Biochemist: This site on the actinomycete regulatory protein TetR mixes greasy helical surfaces with acidic side chains and an arginine-rich loop. How can a nanobody cover the grease while satisfying the charges?

The target is: MSERAGWAAGGAGGEDGGVAEPIASESPRRRGRRRAGADTRGALLEAARAEFGERGFDGATVRRIAERAGVDAAMVNHWFGGKEQLFVAALDFPIDIATILDRVLPGPPEELGARIIRTFLGVWDATGGAPLGTLIRSVASHETAAGMMREFVGTALAQRLVRPVAPDRHELRAALCGSQIIGLGMIRYVLRLEPIASAGHDEVVSATAPTLQRYLTGPLD

The starting nanobody is: QLQLVETGGGLVKPGGSLRLSCVVSGFDVGLSRMAWVRQAPGKELEWVSTISGIFGFAYYEDSVRGRFTISTDNAKNTLYLQMSSLKPEDTAVYYCARELFGFSGETVFDGPWGQGTQVTVSS

A model of the two together, with the target as the first chain:
Amino acid sequence: MSERAGWAAGGAGGEDGGVAEPIASESPRRRGRRRAGADTRGALLEAARAEFGERGFDGATVRRIAERAGVDAAMVNHWFGGKEQLFVAALDFPIDIATILDRVLPGPPEELGARIIRTFLGVWDATGGAPLGTLIRSVASHETAAGMMREFVGTALAQRLVRPVAPDRHELRAALCGSQIIGLGMIRYVLRLEPIASAGHDEVVSATAPTLQRYLTGPLD
Amino acid sequence: QLQLVETGGGLVKPGGSLRLSCVVSGFDVGLSRMAWVRQAPGKELEWVSTISGIFGFAYYEDSVRGRFTISTDNAKNTLYLQMSSLKPEDTAVYYCARELFGFSGETVFDGPWGQGTQVTVSS
């Protein structure tokens, strides 16, 4: 399969034929999606998320990932360069920070805590919590995962969410917010501890947002 | 307005170098997973390279690994592709886009689509 023609071979959508955006809105000029069809790269990422989520970095193998994806193990090196690069790619996709920020930044700063919690619950439920579980299981034992978590706190939380609304101590407030978001994710999606694992989104937001809001804009003392 | 503008292409001899630029308006390159894709005449769109927005990790298709480097300048909201050791098979129109994945593991490149920038490698 020279030049990866196969990953464009499926029922690809045209530049104009994407289904993502309304045609008549203020949307960009003819935004479209191109589908990669029978995408070996995508299949490997999906299989990798499952294997890393079940077994962690050390327990997952390139061979089992390739078997789950239905492809030759050599394709991991071909598309990603190796197990470490595949691990990073598998974690990177499900953490769509740009979409999270676009959903939470607009609006009254005194309601930011609620928007943050609701958005994370929505993203996590849509992905089954698997990418979060993989990241959390890996943080203590794998420097790449720890680095990703620190970058999330230092860039997404501190610079993009906290700094615009907080009166002071932006890094401390971001770390406090991070502790609550990561902790909620751990309890609900990794440990699946009741009653939080099954609680409705409105209930979780009502209970957790006031604390997050205090860390964002309120007094810490 | 969402807009992507690719520049930096041209005619080069085999072994030469070029740097492509993609200036983005309307969304933050530093928060998006950005990709370079290319299309040779009569061929389908091919993925070349992806950079993670917030994490900064780079991934490359096998035939370009070691020769191409993807990067961003977040202050200029610009994506780059530094190409070296160019080969005739790198001849294509190069586009930048956001990279997304569907629920079935499919890779989707999302616009807005620019006109691309032509790279021609020939003796």

Structural biologist: The structures and effects I describe are all model predictions, untested by experiment. Numbering runs sequentially along each chain, with no antibody scheme. Each candidate mutates the baseline, meaning the best nanobody so far.

Biochemist: Does leucine 100 to isoleucine with glycine 105 to leucine outperform the baseline?

Structural biologist: No, it is predicted to underperform. In CDR3, Leu100 grazes target Phe93, and Gly105 lies near target Gly42 and Ala43. Leucine might crowd that helix, but the candidate has no reliable pose to check.

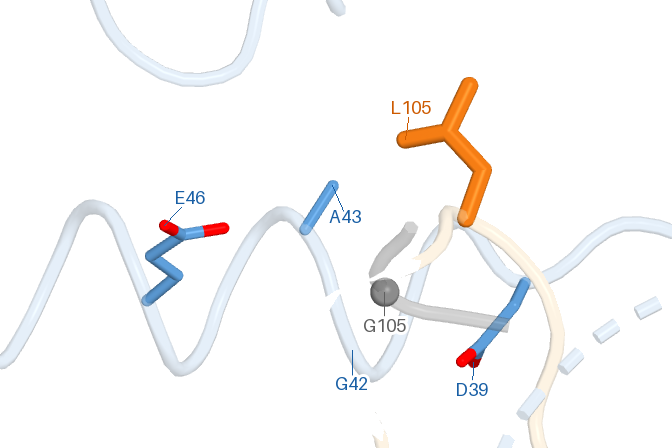
Glycine 105 to leucine near target Asp39, Gly42, Ala43 and Glu46, with the old residue gray, the new orange and the target blue. In every panel, a dashed line is a polar contact in that particular model; some don't hold up in repeat predictions, and the text doesn't count them.

Biochemist: Rate phenylalanine 55 to arginine with aspartate 110 to asparagine: helps, hurts, or neutral?

Structural biologist: Hurts badly, in the prediction. CDR2's Phe55 rests against target Asp92, Ile95, Met148 and Glu151, while Asp110 skims the target's arginine-rich loop. Arginine may suit that partly greasy patch poorly, though the new contacts are uncertain.

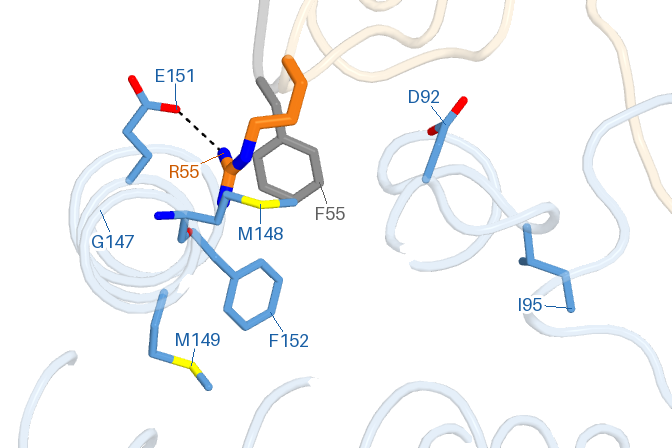
Phenylalanine 55 to arginine among target Asp92, Ile95, Met148 and Glu151.

Biochemist: Is phenylalanine 55 to methionine with glycine 111 to asparagine likely to make it stickier?

Structural biologist: No, it is expected to be far less sticky, with no dependable pose. Methionine is greasy but lacks the flat ring, and replacing Gly111 could disturb its backbone hydrogen bond with target Gly32.

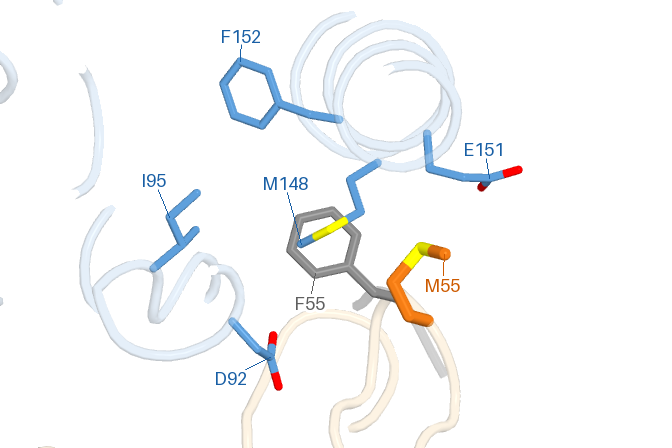
Phenylalanine 55 to methionine beside target Ile95, Met148 and Glu151.

Biochemist: Does phenylalanine 101 to leucine with threonine 107 to glycine hurt binding?

Structural biologist: Yes, predicted binding suffers greatly. Phe101 contacts target Leu45 and Phe93, and Thr107 hydrogen-bonds to target Asp39. Removing both ring and hydroxyl may loosen CDR3, whose new placement is unclear.

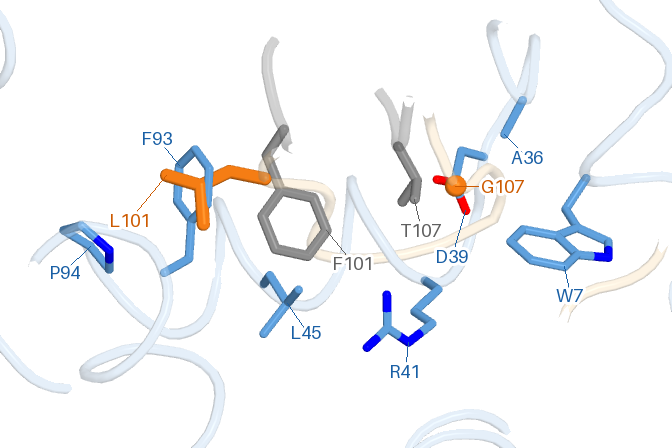
Phenylalanine 101 to leucine and threonine 107 to glycine, overlaid on the baseline pose near target Asp39, Leu45 and Phe93.

Biochemist: Would ordering phenylalanine 101 to asparagine with serine 104 to threonine give me a better binder?

Structural biologist: No, a far worse one is predicted. A polar amide replaces the ring beside target Leu45, while Ser104 only brushes target Glu46. Without a trustworthy pose, the cause stays open.

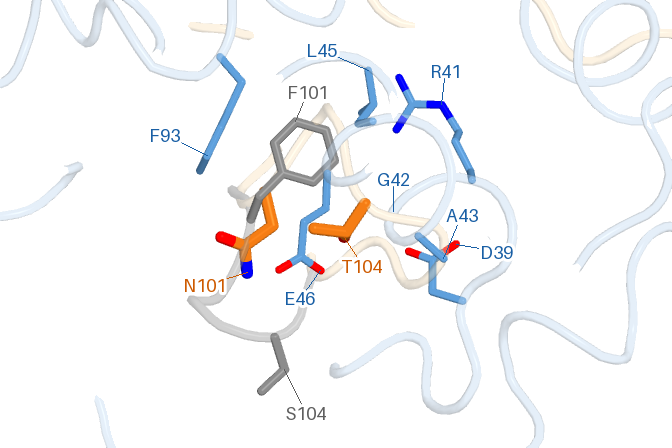
Phenylalanine 101 to asparagine and serine 104 to threonine, overlaid on the baseline pose near target Leu45, Glu46 and Phe93.

Biochemist: Does aspartate 28 to tryptophan with phenylalanine 101 to tyrosine outperform the baseline?

Structural biologist: No, it underperforms severely in the model and cannot be placed reliably. Tryptophan cannot keep Asp28's salt bridge to target Arg160, and tyrosine adds a hydroxyl that may lack a partner.

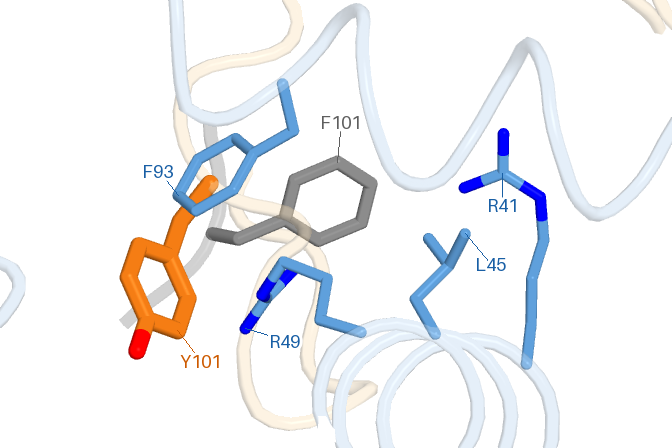
Phenylalanine 101 to tyrosine, overlaid on the baseline pose near target Leu45, Arg49 and Phe93.

Biochemist: How do you rate phenylalanine 55 to tryptophan with serine 104 to tyrosine?

Structural biologist: It hurts predicted binding. Both side chains grow, one beside target Met148 and the other near target Glu46. Crowding is plausible, but the new geometry is unresolved.

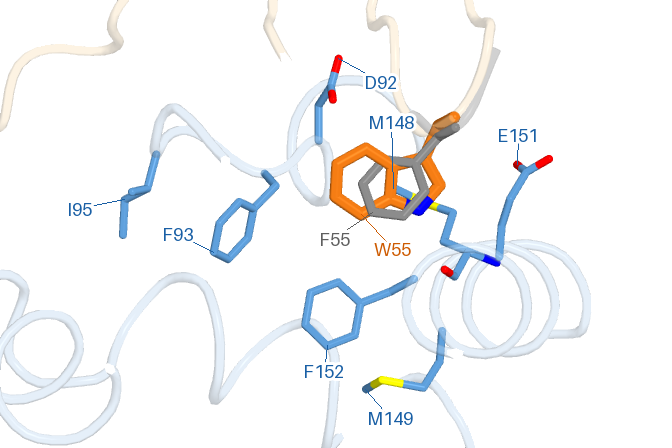
Phenylalanine 55 to tryptophan among target Asp92, Ile95, Met148 and Glu151.

Biochemist: Is phenylalanine 101 to proline with phenylalanine 109 to leucine likely to be stickier?

Structural biologist: No, less sticky, by prediction. Proline could bend CDR3, and Phe109 makes a backbone hydrogen bond with target Arg34. Leucine could keep that bond, but no credible pose shows whether it does.

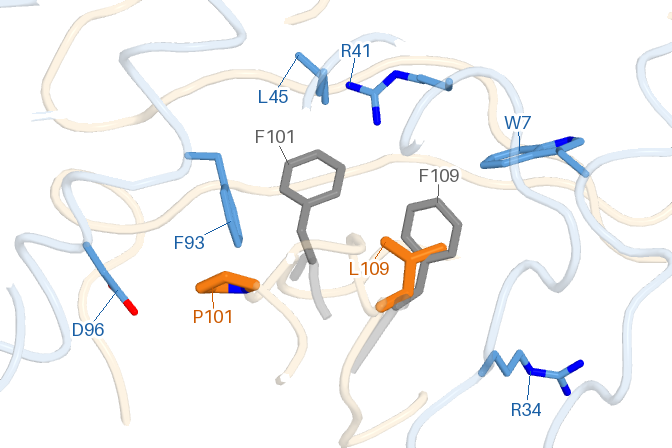
Phenylalanine 101 to proline and phenylalanine 109 to leucine, overlaid on the baseline pose near target Arg34, Leu45 and Phe93.

Biochemist: Does leucine 31 to phenylalanine with serine 32 to asparagine hurt?

Structural biologist: Yes, computed binding falls sharply. In CDR1, Leu31 nestles against target Ala98, Leu101 and Arg160, with Ser32 at the fringe. A rigid ring may fit poorly there, although its placement is uncertain.

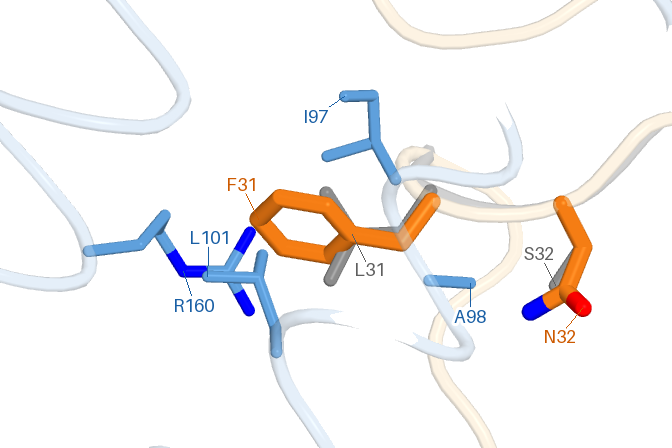
Leucine 31 to phenylalanine and serine 32 to asparagine, overlaid on the baseline pose near target Ala98, Leu101 and Arg160.

Biochemist: Would leucine 31 to alanine with glycine 105 to tyrosine give me a better binder?

Structural biologist: No, the prediction is far worse, so the starting sequence remains the baseline. Alanine probably falls short of target Leu101, and tyrosine may crowd target Gly42 and Ala43. No firm pose settles either point.

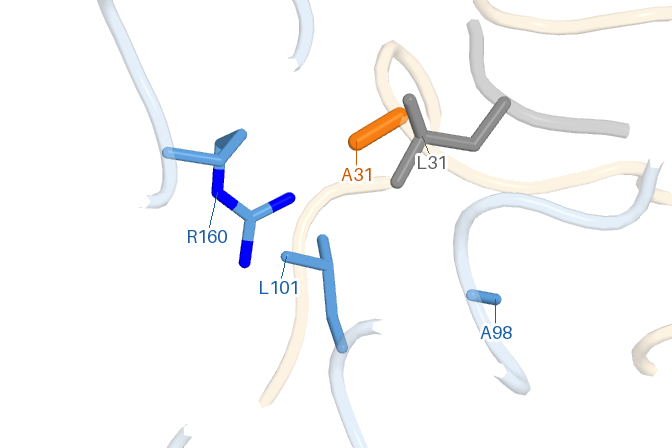
Leucine 31 to alanine beside target Ala98, Leu101 and Arg160.

Biochemist: Does serine 52 to isoleucine with phenylalanine 57 to tyrosine outperform the baseline?

Structural biologist: Yes, it is predicted to outperform, and becomes the baseline. Position 52 trades a hydrogen bond to target Asp92 for packing against Ala89 and Asp92. Tyr57 keeps target Val88 but leaves Thr144 and Met148 for Gln85. As the pose shifts, binder Tyr59 gains contact with target Phe80 and a hydrogen bond to Gln85's backbone, while binder Thr107 loses its bonds to target Asp39. Better coverage of the helix around target Val88 may outweigh those losses.

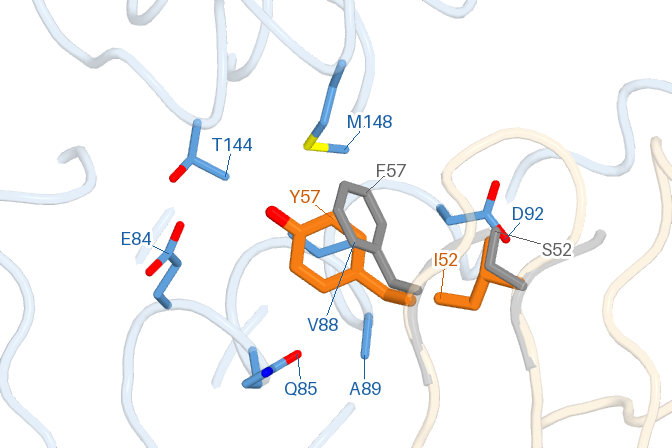
Serine 52 to isoleucine and phenylalanine 57 to tyrosine near target Gln85, Val88, Ala89 and Asp92.

Biochemist: Rate phenylalanine 101 to asparagine with glutamate 106 to lysine.

Structural biologist: It helps predicted binding, and both mutations carry forward. Asn101 exchanges the ring's greasy contacts for hydrogen bonds to target Arg49, Asp92 and the Ala90 backbone. Lys106 replaces a salt bridge to target Arg35 with a like-charge encounter, which hardly explains a gain. The pose moves, adding a bond from binder Gly105's backbone to target Glu46 and breaking binder Arg33's salt bridge to target Asp92. Asn101 also appears in an earlier losing candidate, so its value may depend on the accompanying mutation or the altered CDR2.

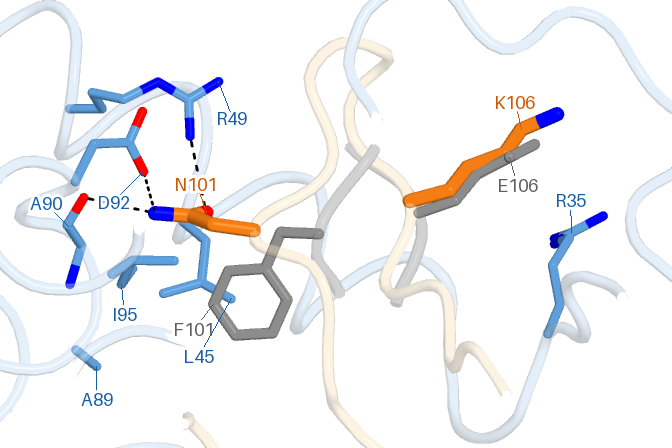
Phenylalanine 101 to asparagine and glutamate 106 to lysine near target Arg35, Arg49, Ala90 and Asp92.

Biochemist: Is phenylalanine 103 to serine with threonine 107 to isoleucine likely to make it stickier?

Structural biologist: Yes, it is expected to be stickier, and this is the new baseline. Thr107 makes only glancing contacts by now, whereas Ile107, in a shifted pose, settles against target Arg41, Gly42 and Leu45. Position 103 stays peripheral, moving from target Arg49 to Glu46. Added hydrophobic packing seems the likelier cause, though neither mutation is isolated.

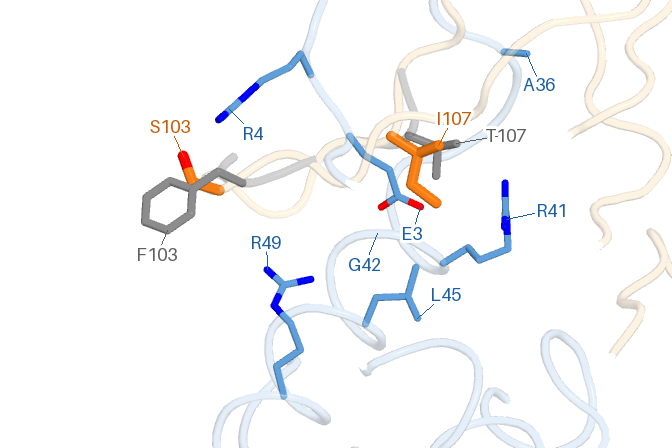
Phenylalanine 103 to serine and threonine 107 to isoleucine near target Arg41, Gly42, Leu45 and Arg49.

Biochemist: Does arginine 33 to asparagine with tyrosine 57 to phenylalanine hurt?

Structural biologist: Yes, modelled binding is much worse. In this baseline, Arg33 again forms a salt bridge with target Asp92 and bonds to the Ala89 and Leu91 backbones. Short, neutral Asn33 only hydrogen-bonds to that aspartate. Phe57 loses target Gln85, and the shifted pose costs binder Tyr59 its bond to target Ala89. The thinner polar network probably contributes.

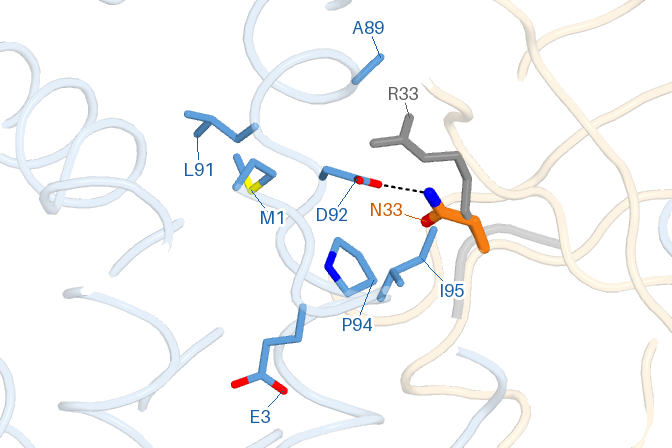
Arginine 33 to asparagine beside target Ala89, Leu91 and Asp92.

Biochemist: Would ordering leucine 31 to glycine with aspartate 110 to glutamine improve on what I have?

Structural biologist: No, it is predicted to be far worse. Leu31 now leans on target Ile97, and Asp110 on target Arg33, but their replacements make only faint contacts. The pose shifts and binder Tyr59 loses contacts too, suggesting that these outlying residues help position the center.

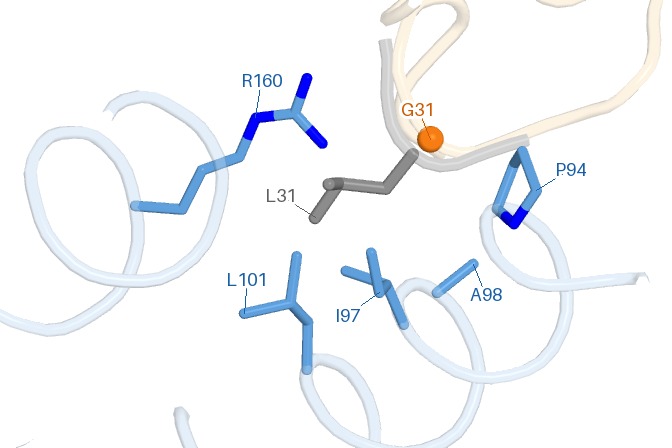
Leucine 31 to glycine near target Pro94, Ile97 and Ala98.

Biochemist: Does threonine 50 to aspartate with arginine 98 to valine outperform the baseline?

Structural biologist: No, it underperforms heavily in the prediction, without a reliable pose. Thr50 scarcely reaches target Arg41, and binder Arg98 has no consistent target partner, so the contacts don't explain this.

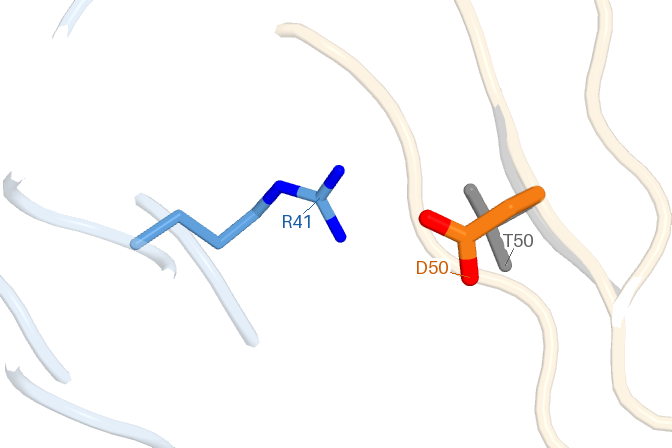
Threonine 50 to aspartate, overlaid on the baseline pose near target Arg41.

Biochemist: Rate arginine 33 to tyrosine with phenylalanine 55 to glutamine.

Structural biologist: It hurts predicted binding greatly. In a shifted pose, Tyr33 bonds to the backbones of target Val88 and Leu91 but cannot replace the salt bridge to Asp92. Gln55 retains target Val88 while losing the ring's contacts with Pro94, Met148 and Glu151. Lost charge pairing and lost packing may both matter.

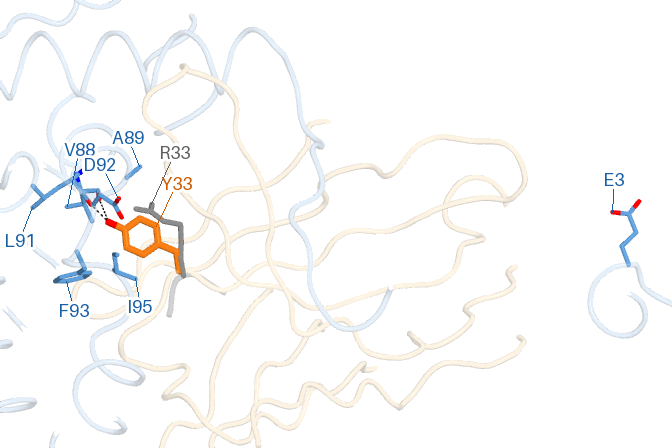
Arginine 33 to tyrosine near target Val88, Leu91, Asp92 and Phe93.

Biochemist: Which design comes out best?

Structural biologist: The one carrying Ile52, Tyr57, Asn101, Ser103, Lys106 and Ile107. It is predicted to bind far better than the start, with moderate confidence in its interface.

Its sequence is: QLQLVETGGGLVKPGGSLRLSCVVSGFDVGLSRMAWVRQAPGKELEWVSTIIGIFGYAYYEDSVRGRFTISTDNAKNTLYLQMSSLKPEDTAVYYCARELNGSSGKIVFDGPWGQGTQVTVSS

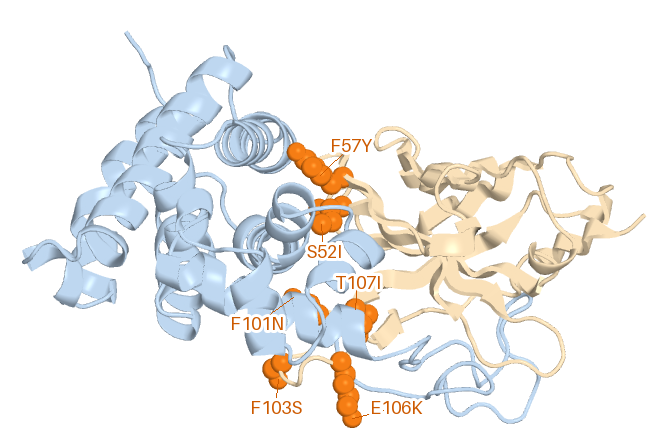
The final complex, with the target pale blue, the binder pale orange and side chains that differ from the start as orange spheres.

Biochemist: So what does this target want from a binder?

Structural biologist: The predictions favor hydrophobic and aromatic side chains, binder Ile52, Phe55, Tyr57 and Tyr59, over the helix around target Val88 and Ala89. Target Asp92 is served by a long cation at binder 33 and, in this setting, a small amide at 101. In CDR3, they favor branched, greasy Ile107 against target Gly42 and Leu45, with backbone bonds from binder Gly105 to target Ala43 and Glu46, and from binder Phe109 to target Arg34. Binder Asp28 and Glu99 pair with target Arg160 and Arg41, and framework Trp113 lies along the target's arginine-rich loop.

They disfavor replacing binder Leu31, Arg33, Phe55 or Asp110, or adding bulk at 105. Every mutation comes paired with another, however, so each single-position preference remains an inference.